Interviewer: The target is a DUF86 domain-containing protein from a Candidatus Lokiarchaeota archaeon.

Target sequence: MAYERILQRIAFIENQLNLLEEWSPGNKEEFLGDLKLQAAIERKIQNIIEAVIQICTQLVKFFNLGPPTSEDSILELLKPKLKNYDLIMEFKKLRNFLVHQYIKIDSEKIFSYLKHFQEDTLKIIQEFKEIIK

Starting binder sequence: GEYSLEDDSFLRLVFKKLAEVYARKYGEPYDEVLNHFVENRDKYRDYLEDYLDVAEVSGNELASYLDDPDKLKKFANFMFSVYFPRIPLGQ

All structures and binding changes here are computed predictions, not laboratory measurements.

The first candidate changes the binder's Glu56 to Tyr. What happens?

Designer: Predicted binding is improved. Glu56, in a loop, only grazes the target's Lys61, whereas tyrosine rests against both Lys61 and Pro67. Its broad ring probably suits the proline and the lysine's hydrocarbon stem. The binder's Pro85 also gains contact with target Val99. This becomes the best design so far.

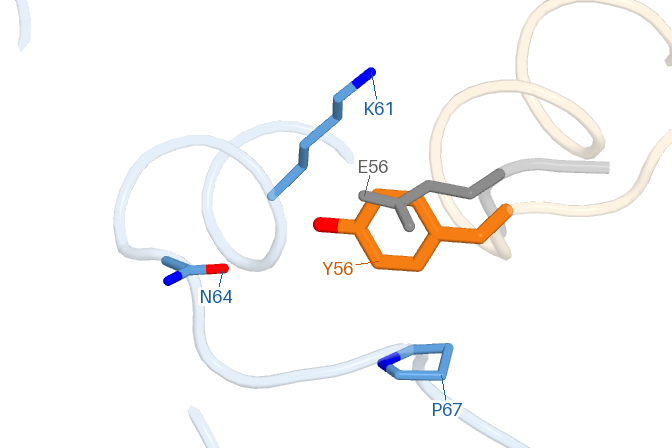
Glu56 to Tyr near target Lys61, Asn64 and Pro67, with the old side chain gray, the new one orange and target residues blue. Throughout, dashed lines are the polar contacts of just the one model drawn; the text counts only contacts that most of the models share.

Interviewer: What about Tyr83 to Phe in the binder's fourth helix?

Designer: It is strongly disfavored by the calculation. Tyr83 lies against the target's Gln54, and with phenylalanine the complex has no reliable predicted arrangement. Only a hydroxyl is removed, so that group seems important, although the contacts do not show why. Tyrosine stays.

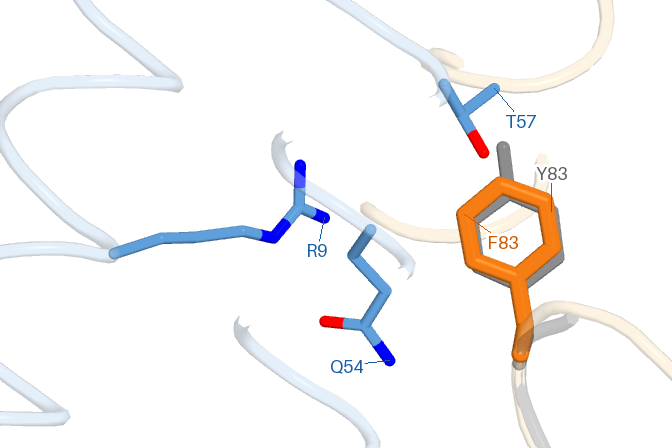
Tyr83 to Phe, with target Arg9, Gln54 and Thr57.

Interviewer: And Phe15 to Met in the first helix?

Designer: That is predicted to be harmless. Neither side chain makes lasting contact with the target, and with nothing gained, the substitution is not kept.

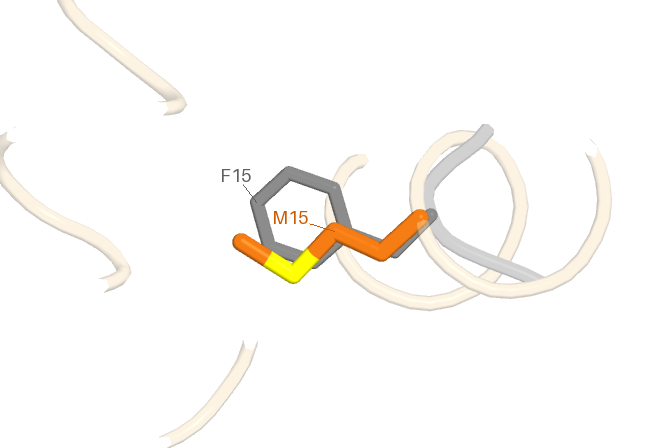
Phe15 to Met, with no target residue close enough to draw.

Interviewer: How does Phe78 to Met fare in the fourth helix?

Designer: The modelled interface deteriorates sharply. Phe78 sits against the target's Pro68, Thr69, Ser70 and Ile74, while the methionine version cannot be placed with confidence. A flexible chain may be unable to fill this site as a rigid, flat ring does. Phe78 remains.

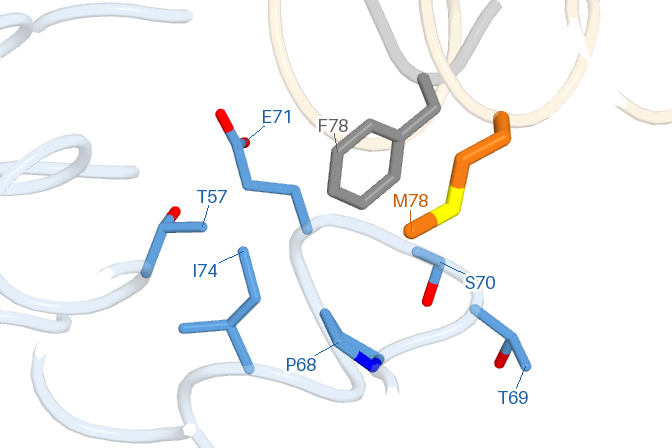
Phe78 to Met, with target Thr57, Pro68, Thr69, Ser70, Glu71 and Ile74.

Interviewer: Suppose Val54 to Tyr and Ala55 to Leu are made together in the second helix?

Designer: The pair is expected to hurt a great deal. Val54 nestles against the target's Thr57 and Gln58, and Ala55 just brushes Pro67. With both enlarged, no dependable binding arrangement emerges. Crowding is plausible, but neither substitution can be singled out, and both are dropped.

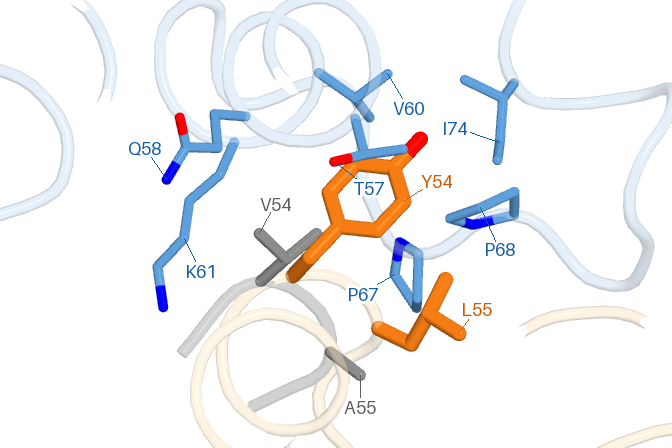
Val54 to Tyr and Ala55 to Leu, with target Thr57, Gln58, Val60, Lys61, Pro67, Pro68 and Ile74.

Interviewer: What does Glu49 to Gln do in that helix?

Designer: Predicted binding is reduced. Glu49 lightly touches the target's Arg5, while glutamine has no persistent contact. The binder's Pro85 also loses its contacts with target Arg95 and Val99. The negative charge may help by attracting Arg5 even at a distance, and it is retained.

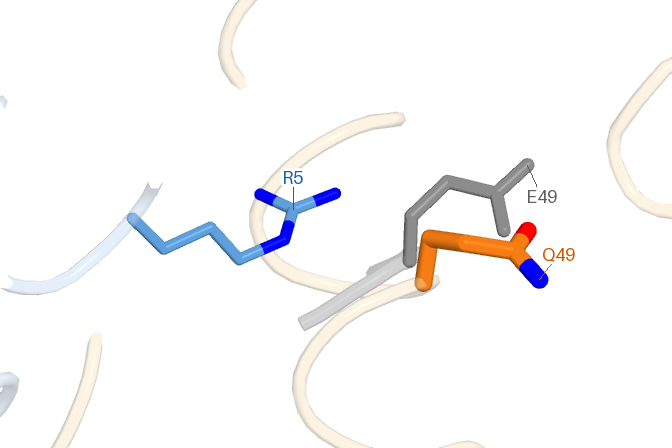
Glu49 to Gln, with target Arg5.

Interviewer: And Val54 to Met by itself?

Designer: It is predicted to be harmful. Methionine keeps the contact with the target's Thr57 but trades Gln58 for Pro67 and Pro68. Meanwhile, the binder's Asp53 loses its hydrogen bond to Gln58, and Tyr56 comes off Pro67. The longer chain appears to disturb its neighbors, so compact valine stays.

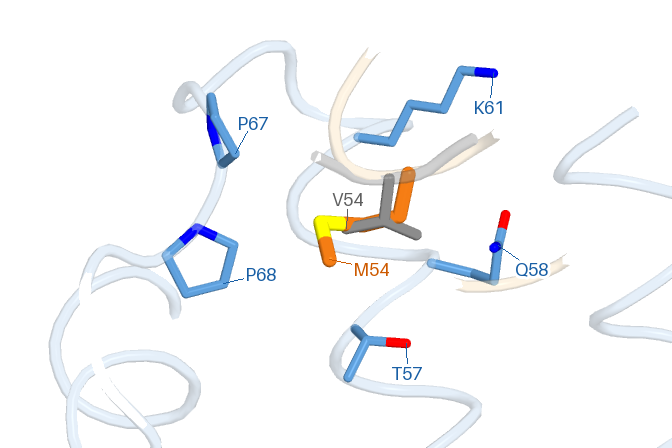
Val54 to Met, with target Thr57, Gln58, Lys61, Pro67 and Pro68.

Interviewer: What comes of pairing Asp46 to Thr, in the second helix, with Phe78 to Glu?

Designer: The modelled interface deteriorates badly, leaving no trustworthy placement. Threonine cannot make Asp46's salt bridges to the target's Arg5 and Arg9, and glutamate puts a charge where the ring meets Pro68 and Ile74. The earlier methionine result makes position 78 a suspect, but this candidate cannot separate the two effects. Neither is kept.

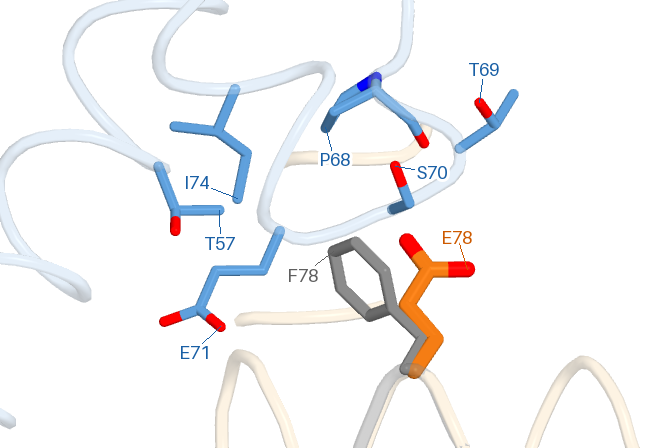
Phe78 to Glu overlaid on the earlier design's pose, with target Thr57, Pro68, Thr69, Ser70, Glu71 and Ile74.

Interviewer: How about Tyr3 to Lys, near the start of the binder?

Designer: Predicted binding is essentially unchanged. Neither residue engages the target consistently from this loop. A backbone hydrogen bond from the binder's Ser81 to target Arg95 disappears at no evident cost. The best design so far keeps Tyr3.

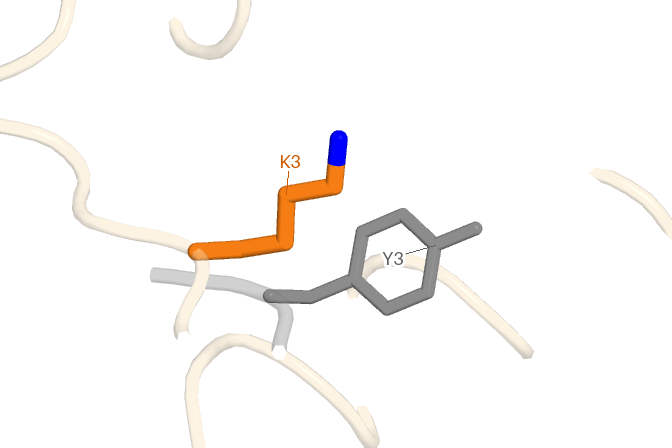
Tyr3 to Lys, with no target residue near enough to show.

Interviewer: What about Val82 to Leu together with Arg86 to Trp?

Designer: The calculation heavily disfavors them. Val82, in the fourth helix, contacts the target's Glu71, and Arg86, in the following loop, leans on Val99. After the substitutions, the binder's position becomes uncertain. Extra bulk at either site, or the lost charge, could be responsible, and both are set aside.

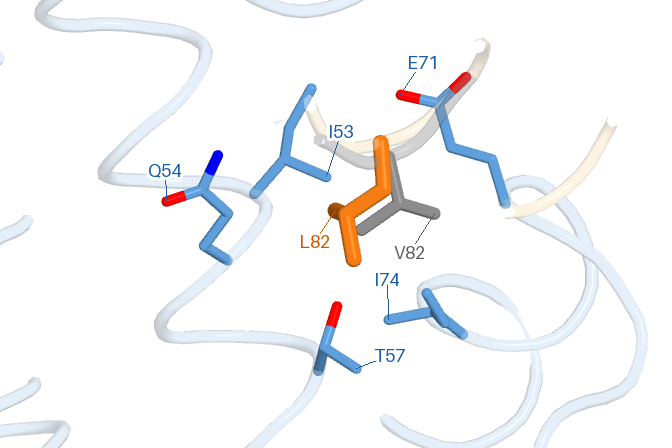
Val82 to Leu overlaid on the earlier design's pose, with target Ile53, Gln54, Thr57, Glu71 and Ile74.

Interviewer: And Asp53 to Gln in the second helix?

Designer: That is expected to hurt severely. Asp53 hydrogen-bonds to the target's Gln58 and holds Lys61 through a salt bridge, a backbone hydrogen bond and close packing. Glutamine yields no convincing complex. Being neutral and longer, it probably cannot preserve this network, so aspartate stays.

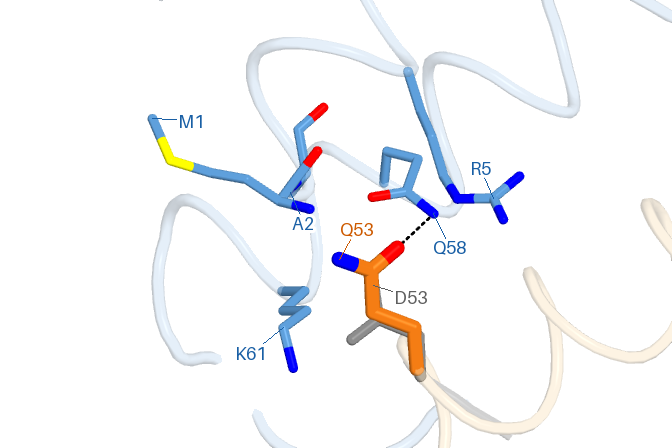
Asp53 to Gln, with target Met1, Ala2, Arg5, Gln58 and Lys61.

Interviewer: What happens with Pro85 to His in the binder's last loop?

Designer: Predicted binding is reduced. Proline fits against the target's Glu50, Arg95 and Val99. Histidine keeps Glu50 and hydrogen-bonds to Arg95, but gives up Val99, and the binder's Ser81 loses its backbone bond to Arg95. Proline's nonpolar ring and stiffness seem worth more than the new bond, and it remains.

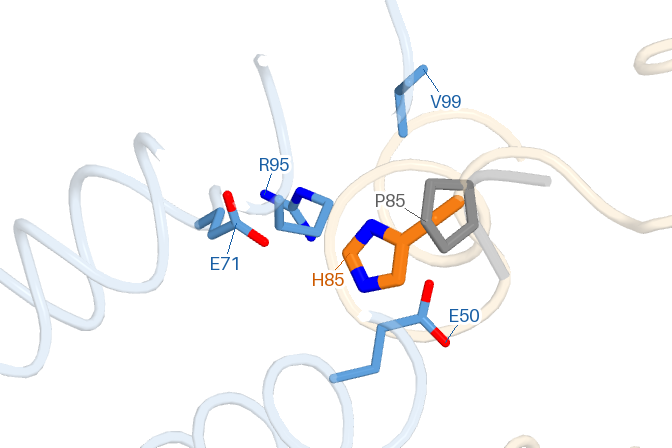
Pro85 to His, with target Glu50, Glu71, Arg95 and Val99.

Interviewer: And next door, Arg86 to Glu?

Designer: The calculation disfavors it. Arginine rests on the target's Val99, whereas glutamate only skims Arg43, Gln46 and Val99. The binder's Pro85 also slips away from target Arg95. Arginine's longer stem likely covers the valine better, though charge may matter too. It stays.

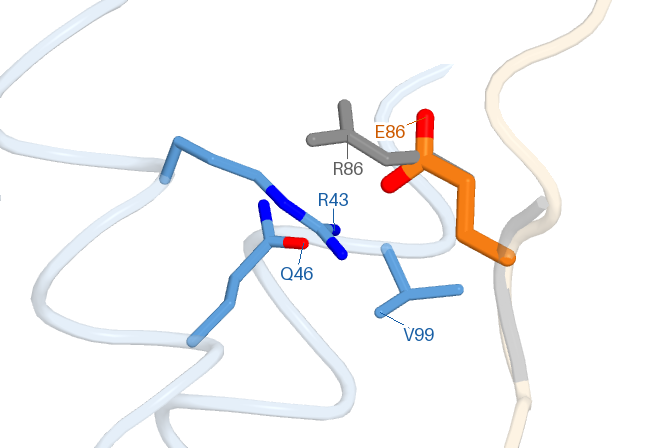
Arg86 to Glu, with target Arg43, Gln46 and Val99.

Interviewer: How does Ala55 to Met fare alongside Phe80 to Ile?

Designer: The modelled interface improves. Where alanine hardly reaches the target's Pro67, methionine lies against both Pro67 and Pro68, a good nonpolar match. Position 80, in the fourth helix, makes no regular target contact before or after. That points toward Met55, but an indirect contribution from Ile80 cannot be excluded. Both join the best design so far.

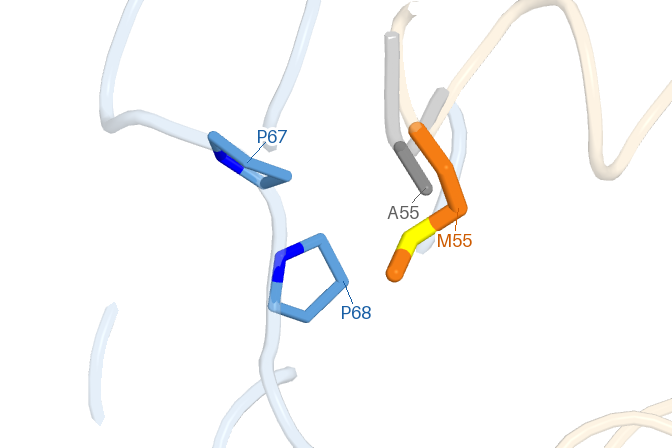
Ala55 to Met, with target Pro67 and Pro68.

Interviewer: What about Asp46 to Trp?

Designer: It is predicted to be helpful. The salt bridges to the target's Arg5 and Arg9 go, but tryptophan spreads across Arg5, Gln8 and Arg9, with a backbone hydrogen bond to Arg5. Aromatic rings pair well with arginine, which may outweigh the lost charge. Elsewhere, the binder's Arg86 gains a hydrogen bond to target Gln101, while Asp53 loses its bond to Gln58. Trp46 is carried forward.

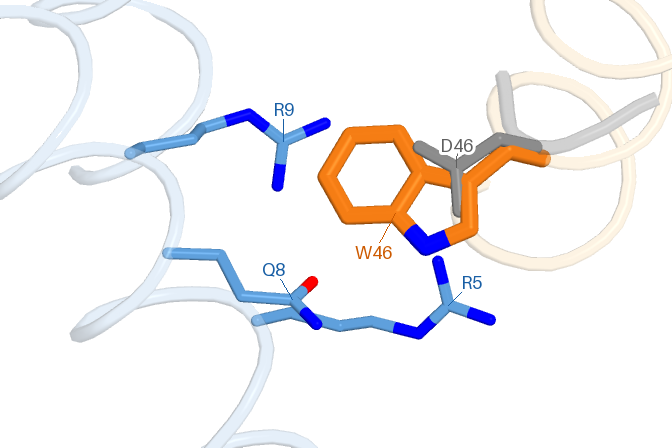
Asp46 to Trp, with target Arg5, Gln8 and Arg9.

Interviewer: And Phe78 to Leu?

Designer: It is expected to hurt. Phenylalanine here touches the target's Pro68, Ser70 and Ile74, while leucine reaches only Ser70. As with methionine, being hydrophobic is apparently not enough without the ring's size and shape. Phe78 is retained.

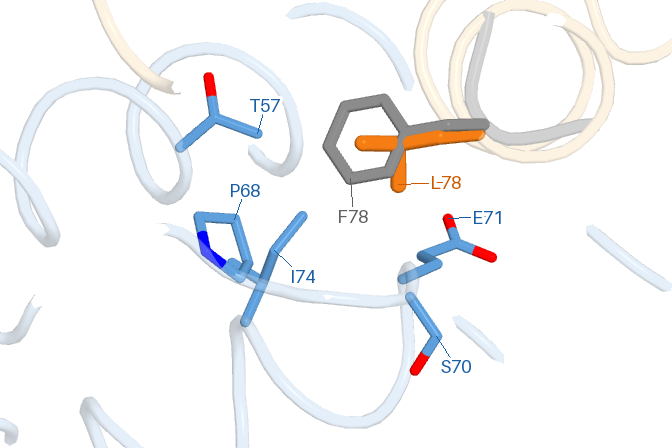
Phe78 to Leu, with target Thr57, Pro68, Ser70, Glu71 and Ile74.

Interviewer: What does Gly90 to Asn do in the binder's tail?

Designer: The calculation is about neutral on it. Neither residue settles against the target, and the hydrogen bond between the binder's Arg86 and target Gln101 is lost without a clear penalty. Glycine stays.

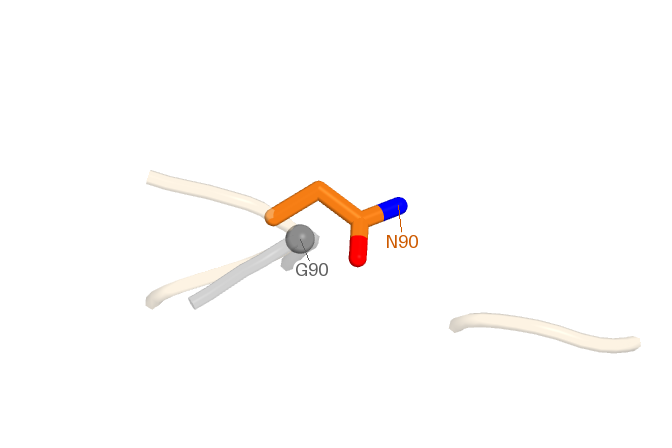
Gly90 to Asn, with no target residue within drawing range.

Interviewer: Which design comes out best overall?

Designer: The one combining Glu56 to Tyr, Ala55 to Met, Phe80 to Ile and Asp46 to Trp. Its predicted binding is greatly improved over the start, and its interface is modelled with confidence.

Final binder sequence: GEYSLEDDSFLRLVFKKLAEVYARKYGEPYDEVLNHFVENRDKYRWYLEDYLDVMYVSGNELASYLDDPDKLKKFANFMISVYFPRIPLGQ

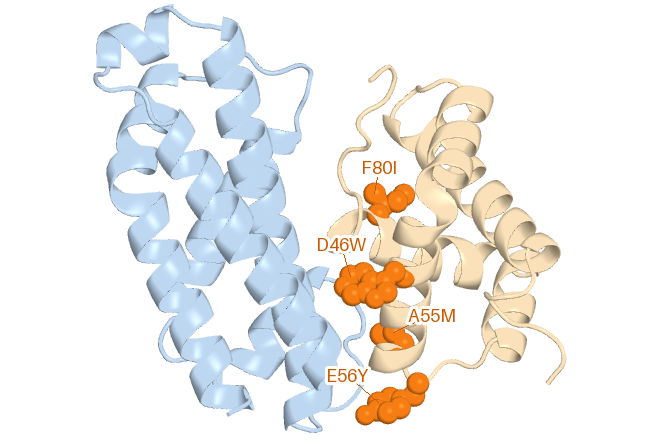
The final complex, with the target pale blue, the binder pale orange and side chains that differ from the start as orange spheres.

Interviewer: So what does this target want from a binder?

Designer: Along the binder's second helix, the predictions favor acidic residues flanked by broad side chains. Glu49 and Asp50 form salt bridges to the target's Arg5, Asp50 also to Arg9, and Asp53 to Lys61. At one end, Trp46 covers the arginines. At the other, Tyr56 and probably Met55 add useful contact around the target's Pro67, while position 54 does best as compact valine.

From the fourth helix and following loop, they favor Phe78 against the target's Pro68 and Ile74, Tyr83 against Gln54, and Pro85 and Arg86 over Val99.

They disfavor neutralizing binder positions 49 or 53, enlarging 54, removing the ring at 78 or the hydroxyl at 83, and introducing histidine at 85 or glutamate at 86. The substitutions tried away from the interface, at 3, 15 and 90, make little predicted difference.